User: The target is a Fur family transcriptional regulator from Sphingobacterium.

Target sequence: MEHMRIALQEDIHRLLQDYCIEQQLQYSRKRHIILDQILLQKDWIDAVDLWISMKRTVSVSCIYQTLRLFVSAGIVEKKMKEDRTKLFRIAIKPD

Starting nanobody, numbered sequentially: QVQLVESGGGLVQAGGSLRLSCAASGYISSFKAMGWFRQAPGKEREGVAAMHSTVDTALYADSVKGRFTISRDKGKNTVYLQMDSLKPEDTATYYCAAMPSFSSDNPDTQWGQGTQVTVSS

Computed backbone of the complex, before any changes:
């Protein structure tokens, strides 16, 4: 399980690096650690709870900007609750 | 709406090769990836390979890495799955998908009709 997750993480990071190059963006260290953290989530999470799970080591603004990038790349999905809270989930799941 | 037409399935001996094709027509600009999934009788559909729509990065299931290669024709909306070193456990119906995300359970994913691949011992 953990060995396969590490290999999958490297594939997703490579895809995101290539996507950032295509979009003329930087795949920063902050974006890298945000991806690592969302890959650990088992279910939908809002940006504030993700921020807390990261011990507030990056700003909430940085998290929202990075999640938008991940959604545009197709790696993260977004949905909206009835109270208009945005939820995010990694799109690529291990079988 | 996008329409997907798969071809190239068939019966092959273990160790053999097949090449699947999937031609997409219609409106495709909202899709982030195209990919191949498979489903054997009595099993859940599983992802096999997917390719991002704008970069050449491909993702593979561990069970097919090194044996299968996904590619695309940049001049056309066609993706291919080259399947080498086929094993009986690769026997399944193979489905092409146009994907709004890399998730197989996104309800806006468009599916082809499927093409049968049978690998005999």
């Amino acid at each position: 399980m953990e060995h396969m997750r590490i290999a999958l993480q490297e594939d997703i990071h490579r895809l995101l690096q290539d996507y950032c190059i295509e979009q003329q963006l930087q795949y920063s260290r902050k974006r890298h650690i945000i991806l690592d953290q969302i890959l650990l989530q088992k279910d939908w999470i809002d940006a504030v709870d993700l921020w807390i799970s990261m011990k507030r080591t990056v700003s909430v603004s940085c998290i929202y900007q990075t999640l938008r990038l991940f959604v545009s790349a197709g790696i993260v999905e977004k949905k909206m609750k009835e109270d208009r809270t945005k939820l995010f989930r990694i799109a690529i799941k291990p079988d | 709406q996008v329409q997907l037409v798969e071809s190239g399935g068939g019966l092959v001996q273990a160790g053999g090769s097949l090449r699947l094709s999937c031609a997409a027509s219609g409106y495709i600009s909202s899709f982030k990836a195209m990919g191949w999934f498979r489903q054997a009788p009595g099993k859940e559909r599983e992802g096999v390979a997917a390719m991002h729509s704008t970069v050449d990065t491909a993702l593979y299931a561990d069970s097919v890495k090194g044996r299968f290669t996904i590619s695309r024709d940049k001049g056309k909306n066609t993706v291919y799955l080259q399947m080498d070193s086929l094993k009986p456990e690769d026997t399944a119906t193979y489905y092409c998908a146009a994907m709004p995300s890399f998730s197989s359970d996104n309800p806006d994913t468009q599916w082809g009709q499927g093409t049968q691949v049978t690998v005999s011992s």

Advisor: Every structure and outcome here is a computed prediction, not a laboratory measurement.

User: The nanobody's CDR2 Ala58 hydrogen-bonds through its backbone to target Arg14, while CDR3 Ser103 bonds to target Glu77 and touches Ala91. Does A58P+S103P tend to improve or spoil binding?

Advisor: It is predicted to spoil it. No reliable pose emerges. Proline constrains the backbone and lacks serine's hydroxyl, so either loop could be disturbed.

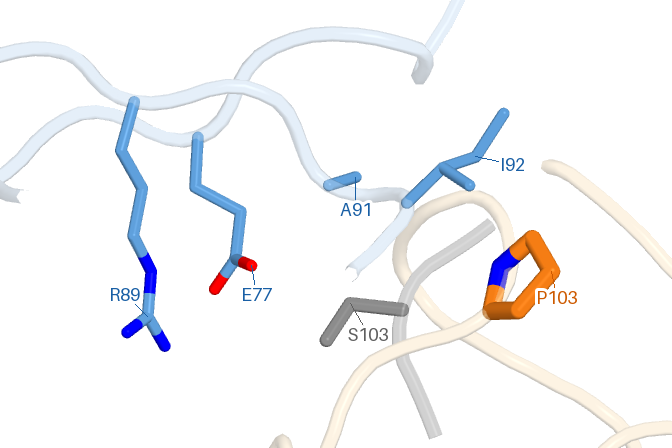
S103P near target Glu77 and Ala91, with the old side chain gray, the new orange and target residues blue. These views use one predicted model apiece and draw its polar contacts as dashes; the text goes by what most predictions agree on, which may be fewer bonds.

User: CDR1 Lys32 touches target Gly74 and bonds to Ser72's backbone. CDR3 Phe102 rests against target Leu15 and Ile92, bonding backbone to backbone with Gly74. Does K32Y+F102I weaken binding?

Advisor: Yes, greatly, in the prediction. The placement becomes uncertain. Branched isoleucine may fill the ring's space poorly, or tyrosine may crowd its neighbors.

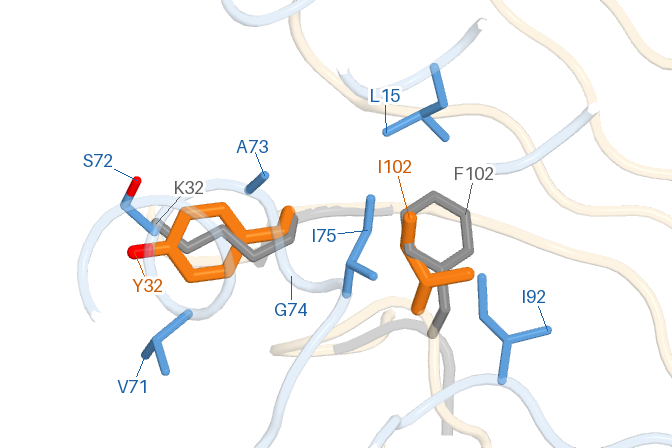
K32Y+F102I on the earlier pose, near target Leu15, Ser72 and Gly74.

User: CDR2 Thr54 grazes target Tyr19 and Glu22, and CDR3 Pro100 has no stable contact. What would you expect T54L+P100N to do?

Advisor: Probably nothing. Leu54 additionally brushes target Gln23, Asn100 skims Gly74, and binder Lys32 loses Gly74. Such marginal contacts presumably add little.

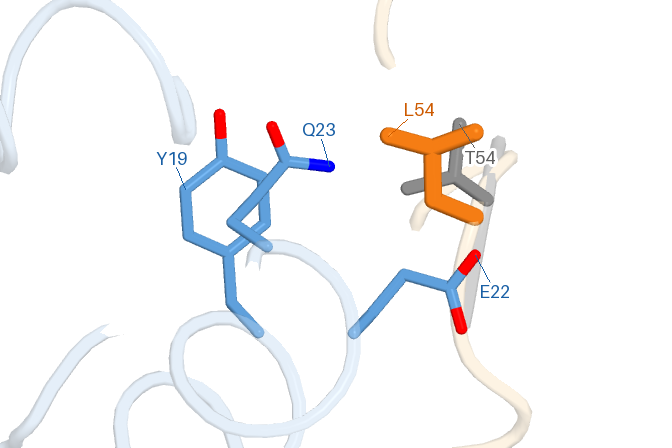
T54L beside target Tyr19, Glu22 and Gln23.

User: CDR2 His52 touches target Tyr19 and bonds to Ala73's backbone, while Phe102 lies against target Leu15 and Ile92. Evaluate H52N+F102Y: better, worse or equivalent?

Advisor: A better predicted binder, and now the best design so far. Asn52 keeps the bond and meets target Leu15; Tyr102 adds packing against Gly74 and Ile75. Binder Thr54 settles against target Tyr19 and Glu22, although Lys32 loses its hydrogen bond. A snugger fit may explain the gain, with credit unresolved between the mutations.

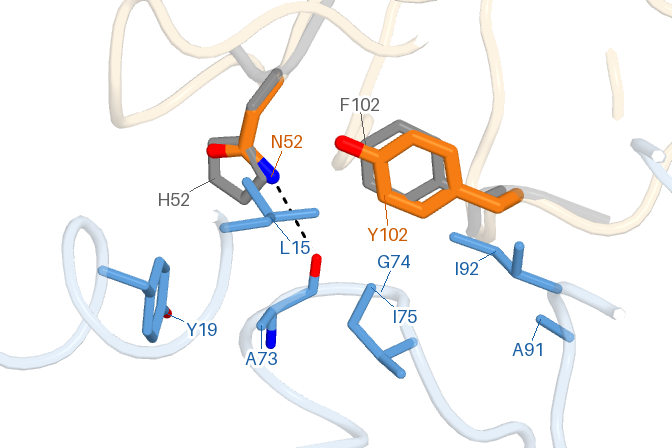
H52N+F102Y among target Leu15, Ala73, Gly74 and Ile75.

User: In CDR2, Thr57 touches target Leu15 and bonds to Asp18, and Leu59 touches target Asp11 and Leu15. Does T57M+L59R improve or spoil binding?

Advisor: It is expected to spoil it badly, leaving no dependable pose. Methionine cannot replace the hydroxyl's bond, and arginine may put charge against a greasy patch.

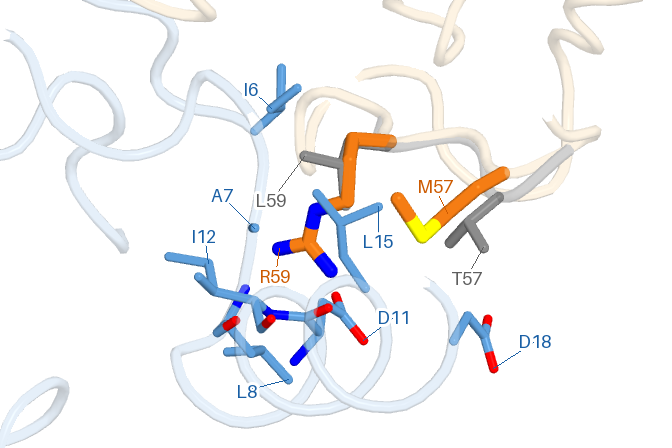
T57M+L59R on the earlier pose, near target Asp11, Leu15 and Asp18.

User: In CDR3, Ser101 now touches target Glu77, and Ser103 touches target Ala91. Does S101Y+S103Y weaken binding?

Advisor: Yes, the predicted loss is large. Tyr101 spreads over target Gly74, Val76, Glu77 and Ala91, but Tyr103 only grazes Ala91 and Lys93. Two rings may be too bulky against these strands.

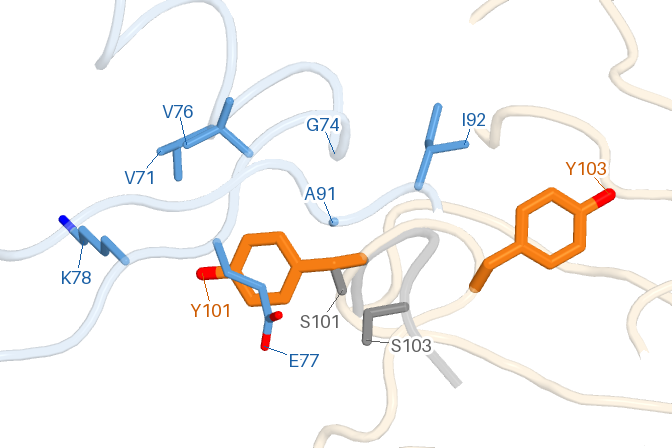
S101Y+S103Y near target Val76, Glu77 and Ala91.

User: Pro100 lacks a lasting contact, and CDR3 Asn106 bonds to target Glu77. What would you expect from P100R+N106S?

Advisor: Probably weaker binding. Arg100 merely brushes target Gly74, while binder Ser106 and Ser101 are left without Glu77. Losing that hold is a plausible cause.

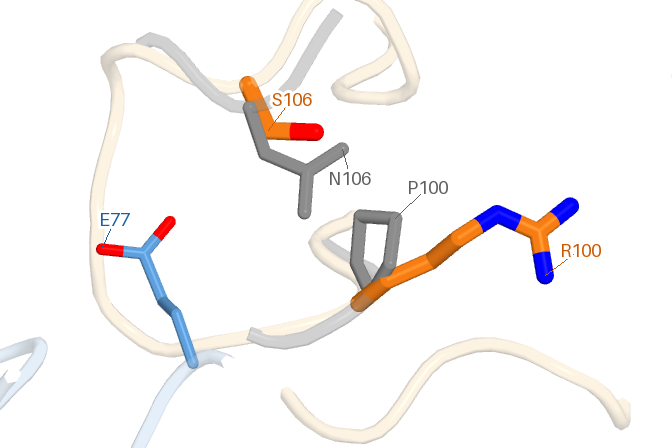
P100R+N106S near target Glu77.

User: Leu59 touches target Asp11 and Leu15, and Tyr102 contacts target Leu15, Gly74, Ile75 and Ile92. Evaluate L59A+Y102L.

Advisor: A much worse predicted binder, with no trustworthy placement. Both side chains shrink, which may leave the hydrophobic patch underfilled.

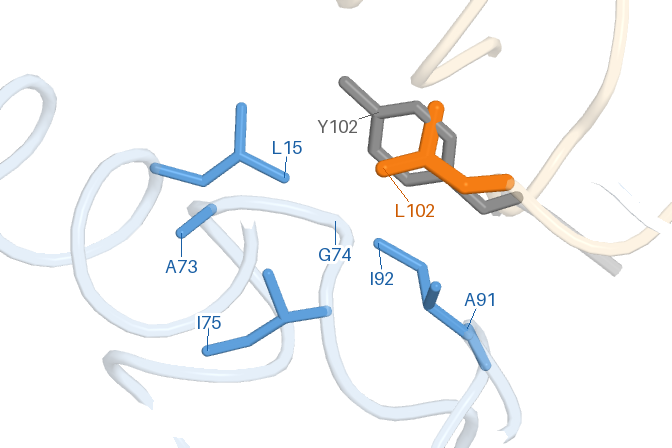
Y102L near target Leu15, Ile75 and Ile92.

User: Tyr102 covers that patch, while CDR3 Asp105 has no persistent partner. Does Y102L+D105A improve or spoil binding?

Advisor: It is predicted to spoil it severely. Leu102 keeps the backbone bond and other contacts but loses target Leu15. Ala105 stays unengaged, and binder Thr57 gains target Arg14. The missing ring is the likelier cause, though Asp105 could matter indirectly.

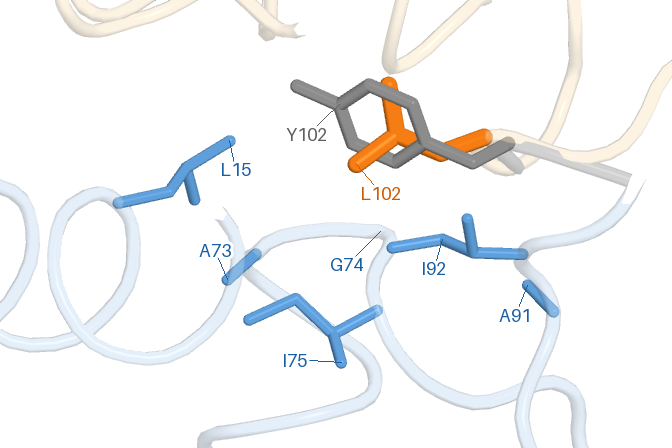
Y102L beside target Leu15, Gly74 and Ile92.

User: Leu59 and Tyr102 both meet target Leu15. Does L59I+Y102F weaken binding?

Advisor: Yes, sharply, as modelled. Phe102 keeps tyrosine's contacts, while Ile59 trades target Asp11 for Ala7 and Ile92. The missing hydroxyl or altered branching may matter, but the contacts don't explain so large a drop.

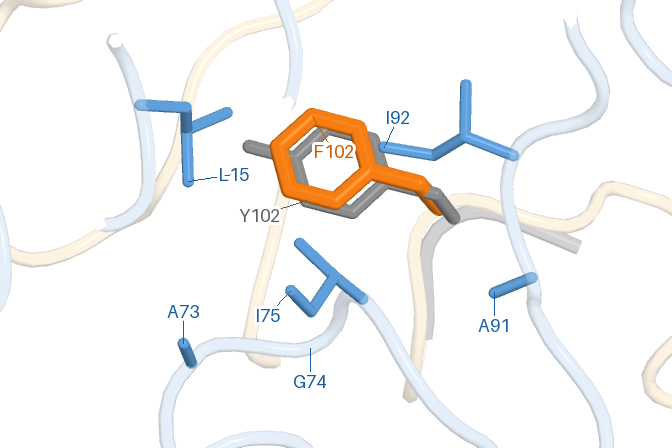
Y102F among target Leu15, Ile75 and Ile92.

User: Ser101 rests against target Glu77, and Ser103 against target Ala91. What would you expect from S101T+S103N?

Advisor: Probably stronger binding, making this the best design so far. Both new residues touch and hydrogen-bond to target Glu77, and Asn103 retains Ala91, although binder Asn106 loses its bond. Compact hydrogen-bond donors seem to suit that carboxylate.

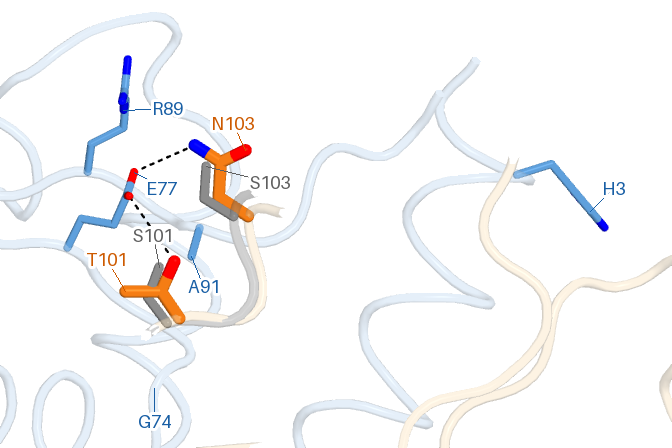
S101T+S103N beside target Glu77 and Ala91.

User: Leu59 now touches target Asp11, and Asn103 bonds to target Glu77 beside Ala91. Evaluate L59I+N103D.

Advisor: A worse predicted binder. Ile59 shifts to target Ile92. Asp103 gains a salt bridge with target Arg89 and a backbone bond with Ala91, but sits near negatively charged Glu77. Binder Asp105 also loses a salt bridge to target Lys93. Repulsion may outweigh the gains, though L59I could contribute.

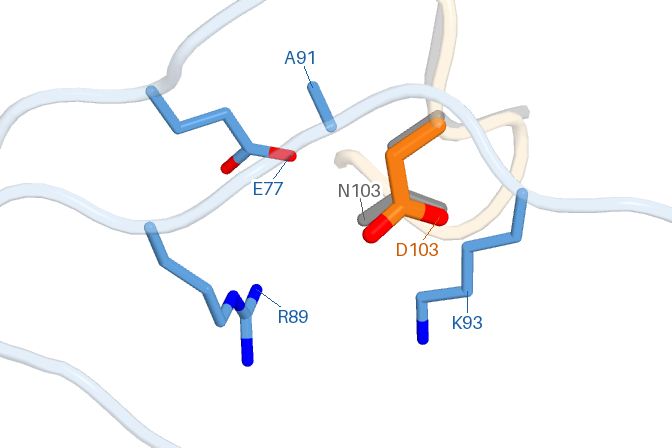
N103D among target Glu77, Arg89 and Ala91.

User: Thr54 lies against target Tyr19 and Glu22, and Asn103 bonds to target Glu77. Does T54I+N103V improve or spoil binding?

Advisor: It is expected to spoil it considerably. Ile54 keeps the same partners. Val103 touches target Glu77, Ala91 and Lys93 but offers no side-chain hydrogen bond, possibly leaving the carboxylate unsatisfied.

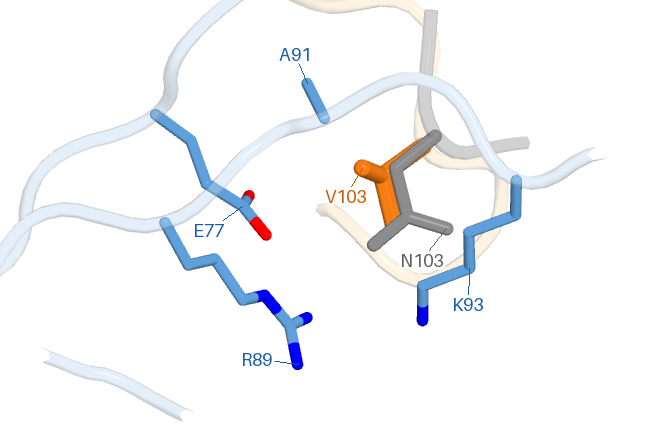
N103V near target Glu77, Ala91 and Lys93.

User: Thr54 meets target Tyr19 and Glu22, while Thr101 bonds to target Glu77. Does T54L+T101L weaken binding?

Advisor: Yes, heavily in the prediction, with no settled pose. Leu54 appeared tolerable in round three, so suspicion falls on the larger, nonpolar Leu101.

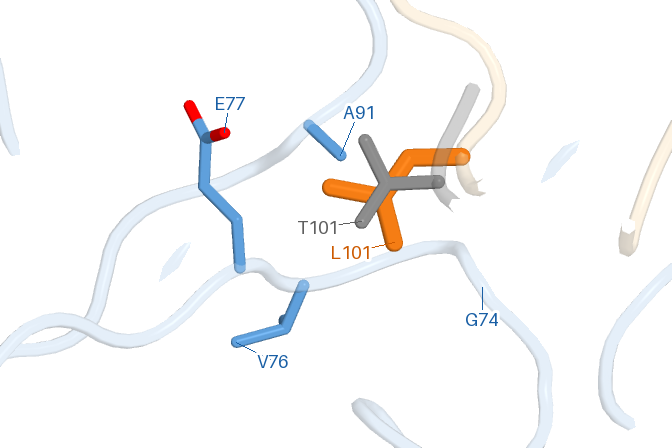
T101L near target Gly74, Glu77 and Ala91.

User: From those same threonines and contacts, what would you expect of T54V+T101N?

Advisor: Probably stronger binding, and this becomes the best design so far. Val54 keeps target Tyr19 and Glu22, while Asn101 exchanges Glu77 for Gly74 and Ala91. Valine offers threonine's shape without the hydroxyl, perhaps suiting the target's ring, though either mutation could be responsible. The Glu77 bond from position 101 appears dispensable.

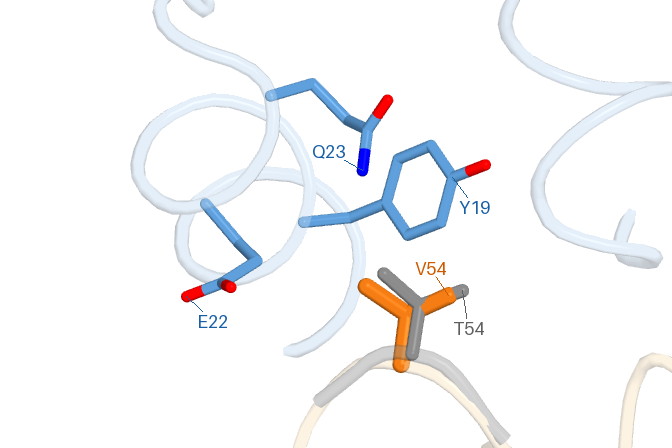
T54V beside target Tyr19 and Glu22.

User: CDR2 Val55 touches target Asp18 and Glu22, and Asn101 touches target Gly74 and Ala91. Evaluate V55F+N101L.

Advisor: A far worse predicted binder, whose position is uncertain. Phenylalanine may crowd the target helix, and leucine at 101 again accompanies a large loss.

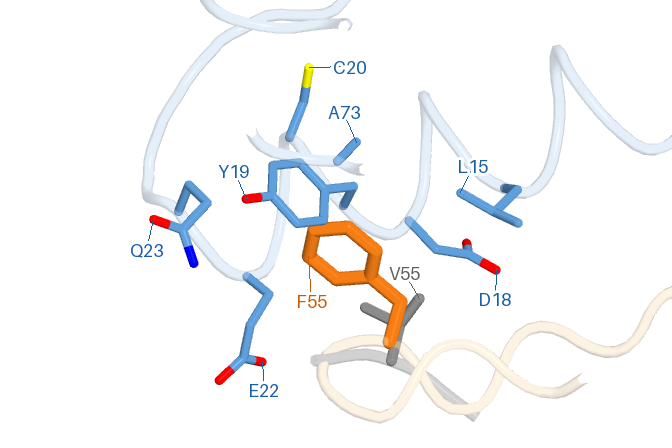
V55F on the earlier pose, near target Asp18, Tyr19 and Glu22.

User: Val54 rests on target Tyr19 and Glu22, and Asn103 bonds to target Glu77. Does V54G+N103S improve or spoil binding?

Advisor: It is predicted to spoil it greatly. Gly54 only skims target Glu22, and Ser103 retains just Ala91. Binder Thr57 gains target Arg14, but shortening both residues probably sacrifices too much packing and hydrogen bonding.

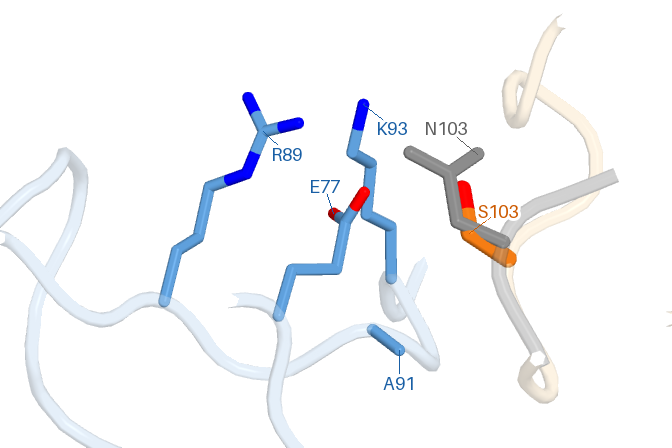
N103S near target Glu77 and Ala91.

User: Lys32 touches target Ser72 and Gly74, and Tyr102 contacts target Gly74, Ile75 and Ile92. Does K32L+Y102E weaken binding?

Advisor: Yes, drastically, as computed. The nanobody adopts another pose, with Leu32 against target Leu8 and Glu102 forming a salt bridge with target Lys42. The original hydrophobic patch probably disfavors a charged residue.

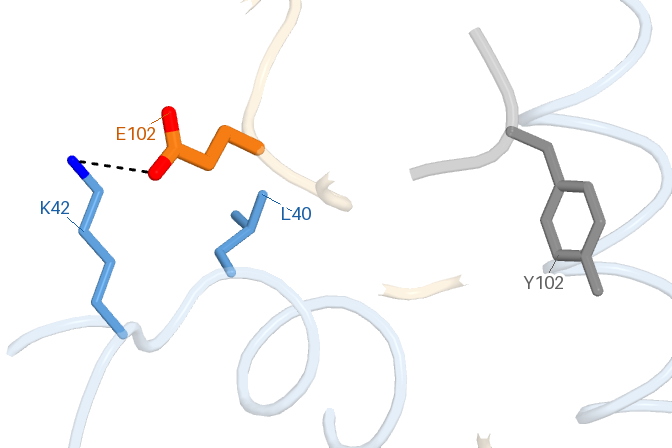
Y102E near target Leu40 and Lys42, with the old binder laid onto the new pose.

User: Which design is best overall, and what does this target want?

Advisor: The round fifteen design, carrying H52N+T54V+S101N+F102Y+S103N, is predicted to bind far better than the start, with a confidently modelled interface.

Its sequence: QVQLVESGGGLVQAGGSLRLSCAASGYISSFKAMGWFRQAPGKEREGVAAMNSVVDTALYADSVKGRFTISRDKGKNTVYLQMDSLKPEDTATYYCAAMPNYNSDNPDTQWGQGTQVTVSS

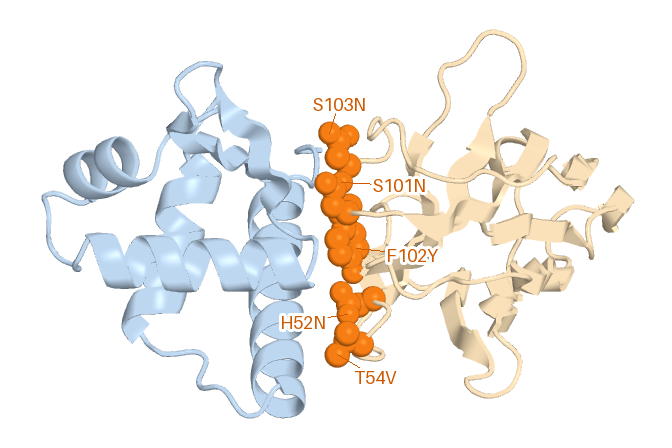
The final complex, with the target pale blue, the binder pale orange and changed side chains as orange spheres.

Since mutations came in pairs, individual preferences are inferences. The predictions favor tyrosine at binder position 102, covering target Ile75 and Ile92 with a backbone bond to Gly74. Flanking it, they favor compact, neutral polar residues: Asn101 against target Gly74 and Ala91, and Asn103 bonding to target Glu77.

In CDR2, they favor Asn52 bonding to target Ala73, valines at 54 and 55 against the helix, Thr57 bonding to target Asp18, and Leu59 on target Leu15 and Ile92. Binder Lys32 stays against target Ser72, while framework Lys65 and CDR3 Asp105 form salt bridges with target Asp11 and Lys93, respectively.

The predictions argue against losing the ring at 102, replacing Leu59, stripping the side chain from 54, placing leucine or tyrosine at 101, or putting proline, bulky, greasy or acidic residues at 103.